Reading a nanobody interface with a YraN family protein

The starting design is a nanobody modelled against a YraN family protein from Acetobacter, with both chains numbered sequentially.

Target: MQRTSHLASRSERGRIAWQSGVNAESVAEQALLSHGWTILLRRARTPAGEIDLVALKDGRLSFIEVKKRQTHTLAVQSISERQRIRIMNGAELLLASHPQWDYDSVAFDVIVVDASNTARRIRDVFWQS

Starting design: QVQLVESGGGLVQAGGSLRLSCAASRRLSSLIVSAWFRQAPGKEREFVAKISLLTGSTTYGDSVKGRFTISRDKGKNTVYLQMDSLKPEDTAVYYCAAAKRPNYGISESDYDYWGQGTQVTVSS

Predicted complex (target, then binder):
């Protein structure tokens, strides 16, 4: 039982502030880690722009954009043409500068994080026929 | 395993055109660079052209620049070499190559996968 409204409000506000400080990129990273991915880079800067996450699992090297939306069902995430070009150029630069990365294939994924901080990965958003 | 199969070679008169195709056994999204090389009898394998499968950027050897065009068809897992204004000196076996990593060189050692080649013969 909280003794005073001040202390109870402060303790509750602290917990709420901590929860509100969690961003979509941290949620996406934790979801990837919990599913066995290795995070190679976070917020990777390149001359072509920034890539949110680079991750590897079972020889699949994924360049990942993180999107925050109200729910997963509100939008099928699309990448604008300008953003697609930026990500592909950035990925090529990162691959060239990291010859030590041991992978079998390259993928481009989007992770959508909803208002409940639940992450869903949309695979291979750039490789449509 | 990625397997590459070239097609479209043949006999053509000088000044003519041919279009070579390179079909990959897997979707091109698992490869980063594709290239064409050629080898005339008694000569070393020579770089012809390359294309980045991520960005579409192209590079050409000096002897073919302005006459040959490399391109891709993402829907068919295929890379093409359009060869125009052919000369007898273009006579060679043409090889398709690909790599999983970007490369900045034009050496055959930069490529992981190779086709078996298709013969192009240009008669004068």
């Amino acid at each position: 039982m909280q003794r005073t409204s001040h202390l109870a409000s402060r303790s509750e506000r602290g917990r709420i502030a901590w929860q509100s400080g969690v961003n979509a990129e941290s949620v996406a990273e934790q979801a990837l880690l919990s599913h066995g991915w290795t995070i190679l880079l976070r917020r990777a800067r390149t001359p072509a722009g920034e890539i949110d996450l680079v991750a590897l699992k079972d020889g699949r090297l994924s360049f990942i954009e993180v999107k925050k939306r109200q729910t997963h069902t509100l939008a099928v995430q699309s990448i604008s043409e300008r953003q697609r070009i930026r990500i592909m150029n950035g990925a090529e630069l990162l691959l060239a500068s990291h010859p030590q990365w041991d992978y079998d294939s390259v993928a481009f994924d989007v992770i959508v994080v909803d208002a409940s901080n639940t992450a869903r990965r949309i695979r291979d958003v750039f490789w449509q026929s | 395993q990625v397997q590459l199969v070239e097609s479209g070679g043949g006999l053509v008169q000088a000044g003519g055109s041919l279009r070579l195709s390179c079909a990959a056994s897997r979707r091109l999204s698992s490869l980063i660079v594709s290239a064409w090389f050629r080898q005339a009898p008694g000569k070393e394998r020579e770089f012809v052209a390359k294309i980045s499968l991520l960005t579409g950027s192209t590079t050409y050897g000096d002897s073919v620049k302005g006459r040959f065009t490399i391109s891709r068809d993402k829907g068919k897992n295929t890379v093409y070499l359009q060869m125009d204004s052919l000369k007898p000196e273009d006579t060679a076996v043409y090889y398709c190559a690909a790599a999983k990593r970007p490369n900045y060189g034009i050496s055959e050692s930069d490529y992981d996968y190779w086709g078996q080649g298709t013969q192009v013969t240009v008669s004068s």

The binder's CDR1 touches target L95 and W127. CDR2 rests on the helix bearing M88, N89 and E92, while CDR3 runs from that helix to the loop spanning P99 to D104. All structures and outcomes here are computed, so experiments might disagree. Mutations always name binder residues, and each round is compared with the working design, the best so far.

Round 1. Binder T55 packs on target M88, N89 and E92, while binder R101 hydrogen-bonds to the backbone of target P99 and W101 and lies against Y103. Would T55K+R101Y make the binder better?

Result: Probably not; predicted binding is worse. No reliable pose emerges. Lysine may crowd the helix, or tyrosine may fail to replace arginine's hydrogen bonds.

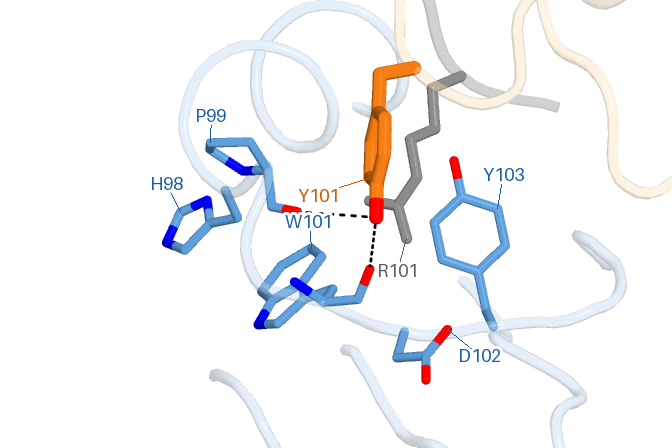
R101Y near target P99, W101 and Y103, with the old side chain gray, the new one orange and target residues blue. Each close-up shows one of several predicted models, with close polar atoms joined by dashes; the text follows the consensus of the predictions, so the two can differ.

Round 2. Binder R27 has no steady contact, and R101 holds the target loop. After R27Y+R101K, does the binder bind more or less avidly?

Result: Apparently neither; predicted binding is about the same. Binder Y27 stays clear, and K101 reproduces arginine's contacts, probably because it too is a long, positive hydrogen-bond donor. The working design stays.

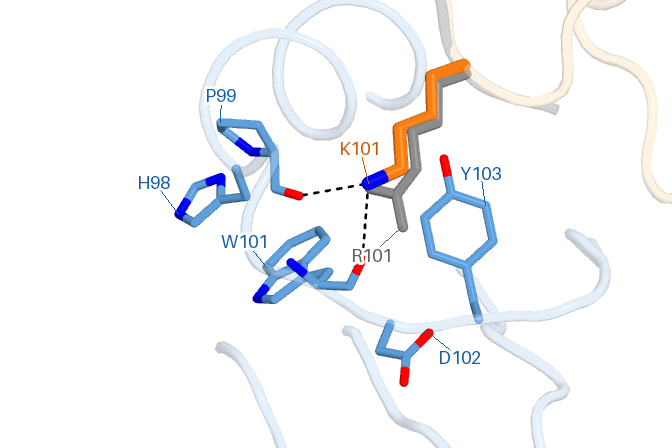
R101K near target P99, W101 and Y103.

Round 3. Binder L54 packs on target E92, F108 and W127, and binder P102 on E92, L95 and A96. Should you expect L54G+P102R to boost binding?

Result: No, expect a steep decline. The model cannot place the binder confidently. Glycine removes a hydrophobic side chain and arginine brings bulk and charge to a largely nonpolar patch; either could be responsible.

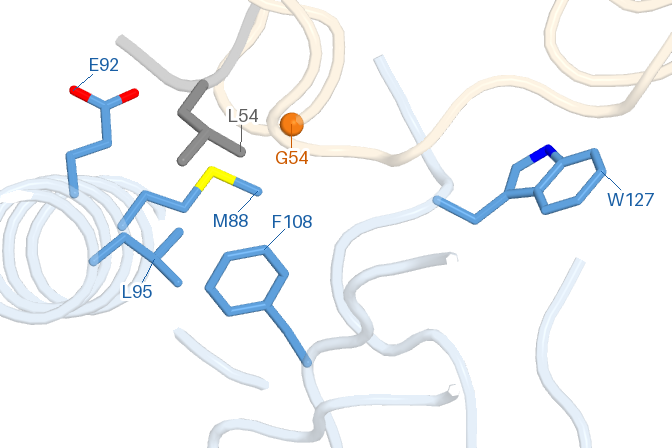
L54G near target E92, F108 and W127.

Round 4. Binder R101 bonds to the target loop, and binder Y104 rests on target A96. What would you expect from R101W+Y104L?

Result: Expect much weaker binding, with no dependable pose. Rigid tryptophan may be unable to reach the backbone as arginine does, though leucine's share is unknown.

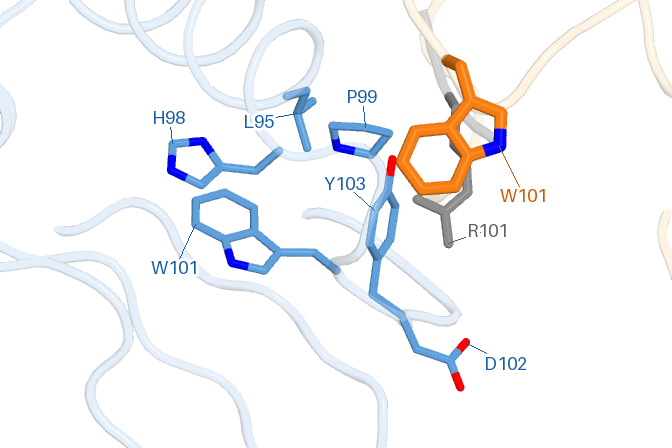
R101W near target P99, W101 and Y103.

Round 5. Binder S52 hydrogen-bonds to target E92, beside the patch that L54 covers. What does S52P+L54Y do to affinity?

Result: It sharply reduces predicted affinity, and the pose becomes uncertain. Proline has no hydroxyl for E92 and restricts the backbone, while tyrosine may be too large.

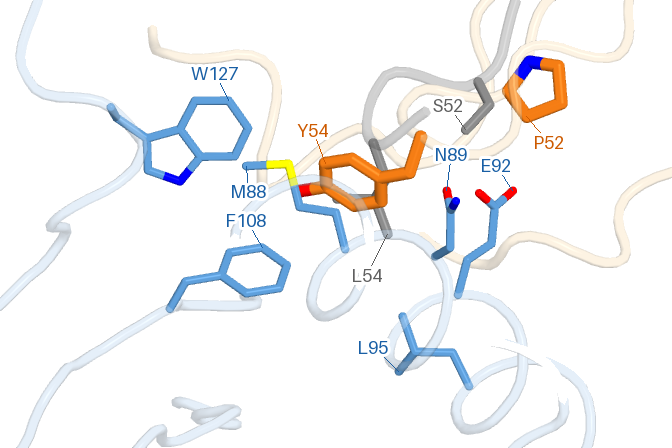
S52P+L54Y near target E92, F108 and W127.

Round 6. Binder I32 packs on target L95, while binder L53 has no steady contact. Can you tell what I32L+L53N does to affinity?

Result: It raises predicted affinity, and this becomes the working design. Binder L32 now packs on target V106, and N53 grazes W127. The framework's K74 also reaches W127, while binder P102 leaves A96. Leucine's shape may suit the V106 strand, but either mutation could explain the gain.

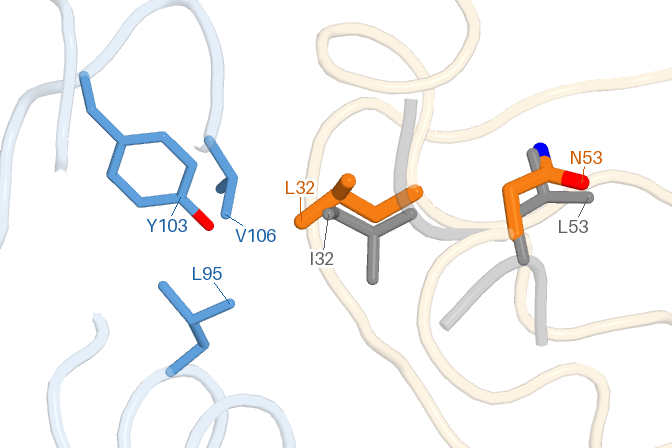
I32L+L53N near target L95, Y103 and V106.

Round 7. Binder K100 forms a salt bridge with target D104 and bonds to the Y103 backbone. Binder R101 bonds to the target's W101 backbone and packs on Y103. Would K100S+R101I make the binder better?

Result: Probably not; predicted binding is far worse, without a settled pose. Both long, positive side chains are gone, which plausibly releases this acidic loop.

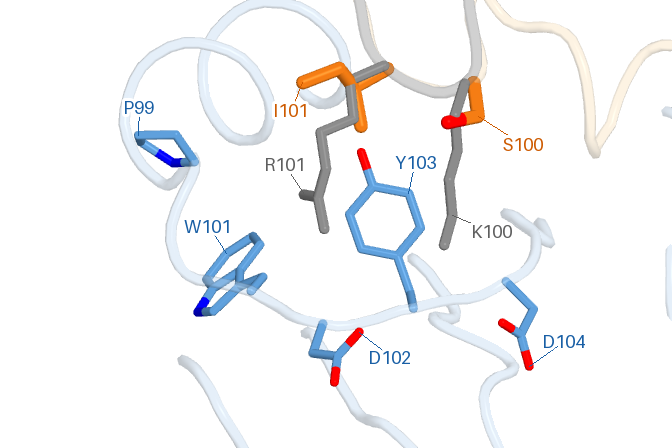
K100S+R101I near target W101, Y103 and D104.

Round 8. Binder L32 packs on target V106, and T55 on M88, N89 and E92. After L32I+T55N, is binding more or less avid?

Result: Less avid, the model suggests. Binder I32 still touches V106, and N55 hydrogen-bonds to target N89 and E92, but threonine's packing disappears and binder L54 loses target A91. The new bonds may not repay the lost packing, though reverting position 32 could also matter.

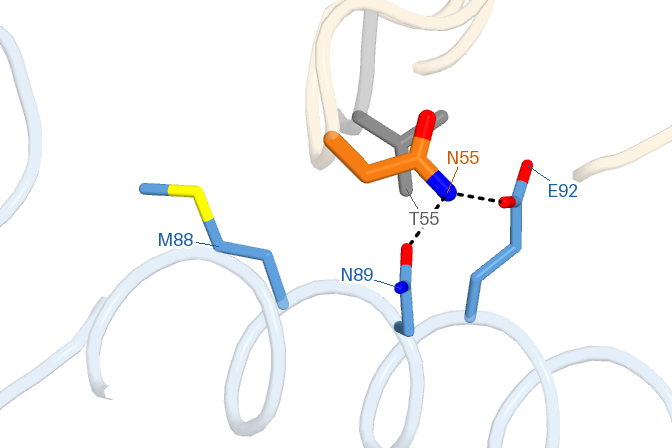
T55N near target M88, N89 and E92.

Round 9. Binder L32 lies against target V106, and N53 just brushes W127. Should you expect L32G+N53Q to boost binding?

Result: No, expect a large decline. Neither new residue holds a contact. Binder R101 gains packing on target P99, but S29 and S30 lose hydrogen bonds to the backbone of target V106 and D104, and L54 leaves W127. Leucine may have been bracing CDR1 against the strand.

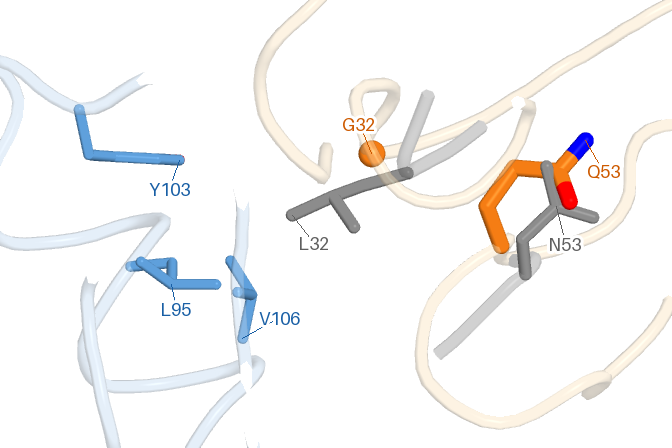
L32G+N53Q near target L95, Y103 and V106.

Round 10. Binder L54 packs on target A91, E92, F108 and W127, and P102 on E92 and L95. What would you expect from L54I+P102V?

Result: Expect stronger binding; both mutations are carried forward. Binder I54 packs on target M88, E92 and F108, and V102 adds A96 to proline's contacts. Binder R101 bonds to the target's Y103 backbone, while K100 loses that bond and its salt bridge. Compact, branched side chains may fit the helix well enough to offset these losses.

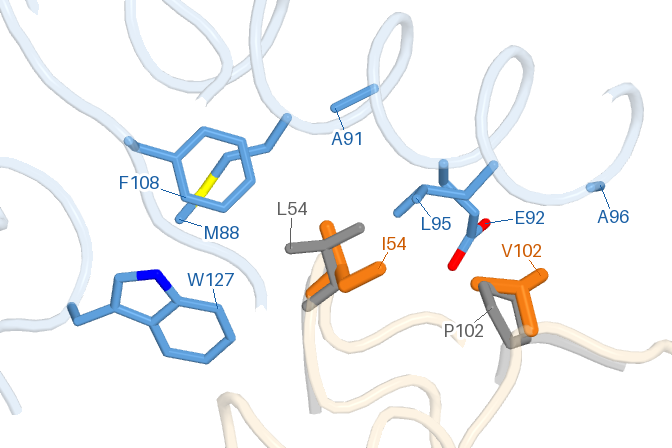
L54I+P102V near target M88, E92, L95, A96 and F108.

Round 11. Binder R101 packs on target Y103 and bonds to its backbone, while binder Y104 skims E92, L93 and A96. What does R101N+Y104F do to affinity?

Result: It reduces predicted affinity. Binder N101 hydrogen-bonds to Y103 without packing on it, and F104 packs on E92 and A96. Binder K100 regains its backbone bond, but K74 loses one to target F126. Asparagine may be too short to replace arginine.

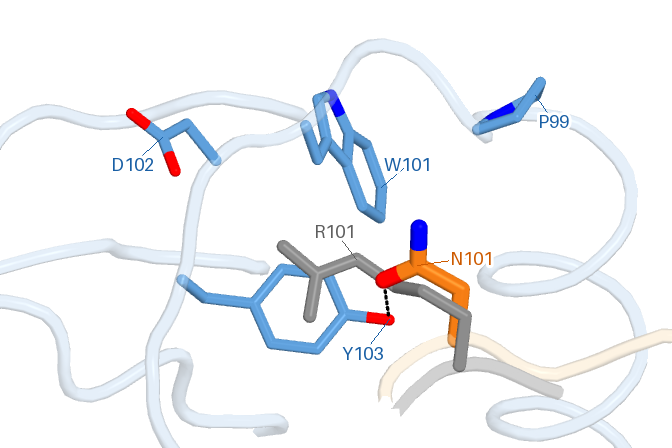
R101N near target W101, D102 and Y103.

Round 12. Binder L28 only grazes target W127, and Y104 lightly touches the helix. Can you tell what L28F+Y104V does to affinity?

Result: It raises predicted affinity, giving a new working design. Binder F28 packs on W127, and V104 has no steady contact. Binder N103 now packs on target A96 and bonds to its backbone, although I54 loses E92 and F108, and V102 loses E92. Aromatic packing may help, as may the room valine leaves for CDR3 to settle.

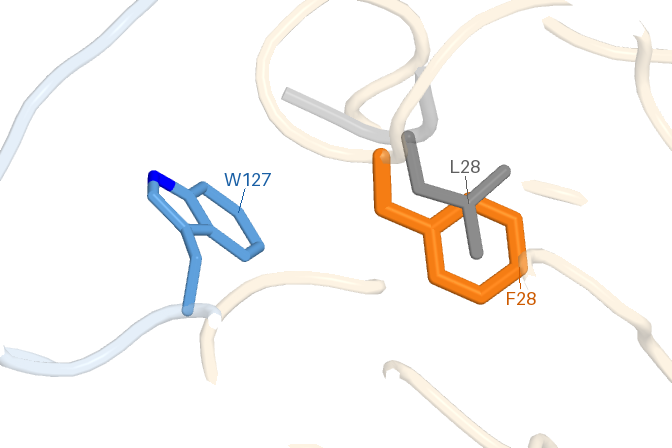
L28F near target W127.

Round 13. Binder R27 remains free of steady contacts, and L32 packs on target Y103 and V106. Would R27W+L32H make the binder better?

Result: Probably not; predicted binding is far worse. Binder W27 finds no partner. H32 keeps leucine's contacts, adds target L95 and hydrogen-bonds to Y103, yet binder S29 leaves W127, and S30 and R101 lose their bonds to the target backbone. A polar ring in this hydrophobic spot may displace its neighbors.

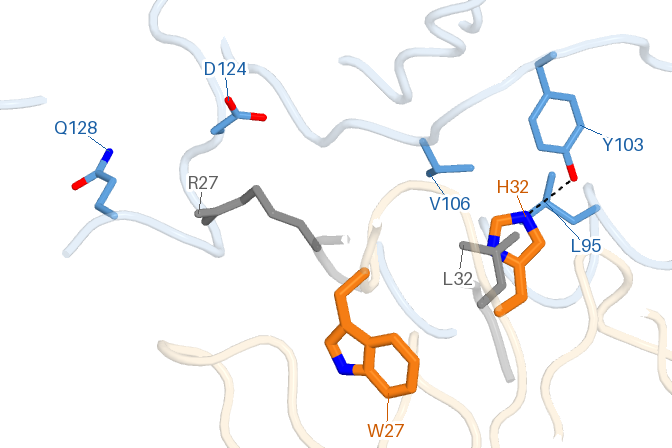
R27W+L32H near target L95, Y103 and V106.

Round 14. Binder R27 has no steady partner, and I54 packs on target M88. After R27K+I54N, is binding more or less avid?

Result: Far less avid in the model, which finds no convincing pose. R27K is conservative, so the likelier cause is a polar amide facing a hydrophobic patch.

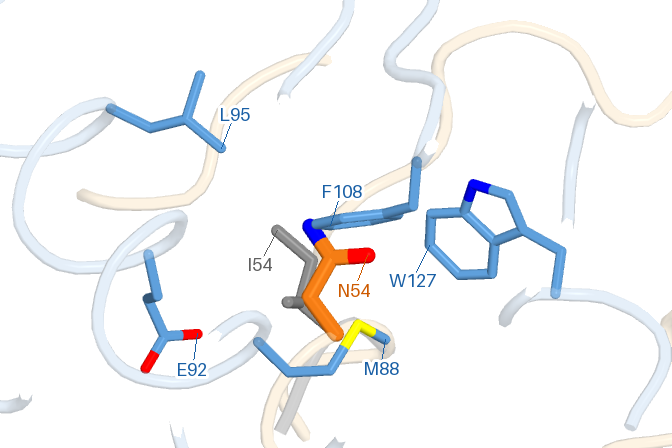
I54N near target M88, F108 and W127, with the variant laid onto the earlier design's pose.

Round 15. Binder K100 makes only slight contact with target Y103, while binder N103 packs on A96 and bonds to its backbone. Should you expect K100R+N103L to boost binding?

Result: No, expect little change. Binder R100 is just as peripheral, and L103 keeps the packing without the hydrogen bond, suggesting that bond is dispensable. The working design stays.

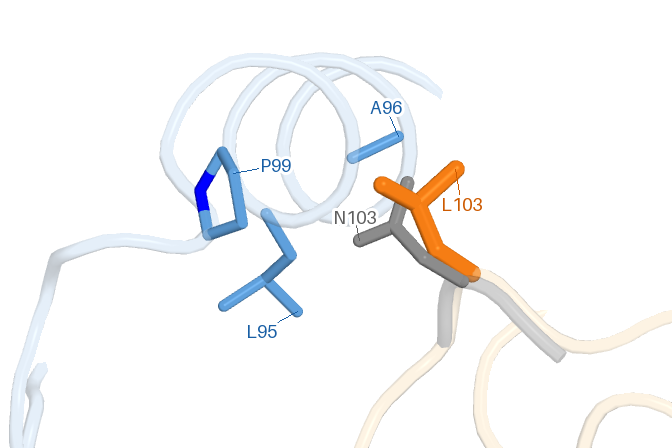
N103L near target L95, A96 and P99.

The best design comes from round 12 and carries L28F+I32L+L53N+L54I+P102V+Y104V. Its interface is confidently modelled, and its predicted binding is far better than the start's.

Final design: QVQLVESGGGLVQAGGSLRLSCAASRRFSSLLVSAWFRQAPGKEREFVAKISNITGSTTYGDSVKGRFTISRDKGKNTVYLQMDSLKPEDTAVYYCAAAKRVNVGISESDYDYWGQGTQVTVSS

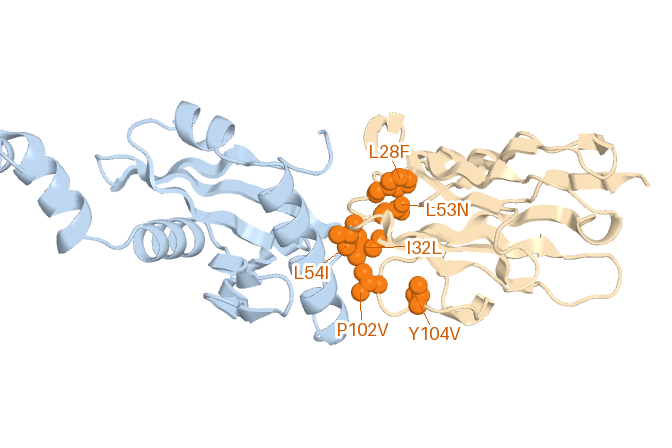
The final complex, with the target pale blue, the binder pale orange and side chains that differ from the start as orange spheres.

Because mutations came in pairs, individual preferences remain inferences. The predictions favor hydrophobic side chains of the right shape: phenylalanine at binder 28 on target W127, leucine at 32 on Y103 and V106, isoleucine at 54 on M88, and valine at 102 on L95 and A96.

Around these, they favor keeping binder S29 and S30 bonded to the backbone of target V106 and D104, S52 and T55 bonded to E92, and K74 bonded to the F126 backbone. Binder 101 seems to need a long, positive side chain beside target Y103. Binder 103 accepts asparagine or leucine against A96, and 104 need not touch the target.

The predictions disfavor designs with glycine or polar replacements at 32 and 54, tyrosine at 54, proline at 52, lysine or asparagine at 55, arginine at 102, or an uncharged residue at 101. They also suggest that a new hydrogen bond is a poor trade when the surrounding fit suffers.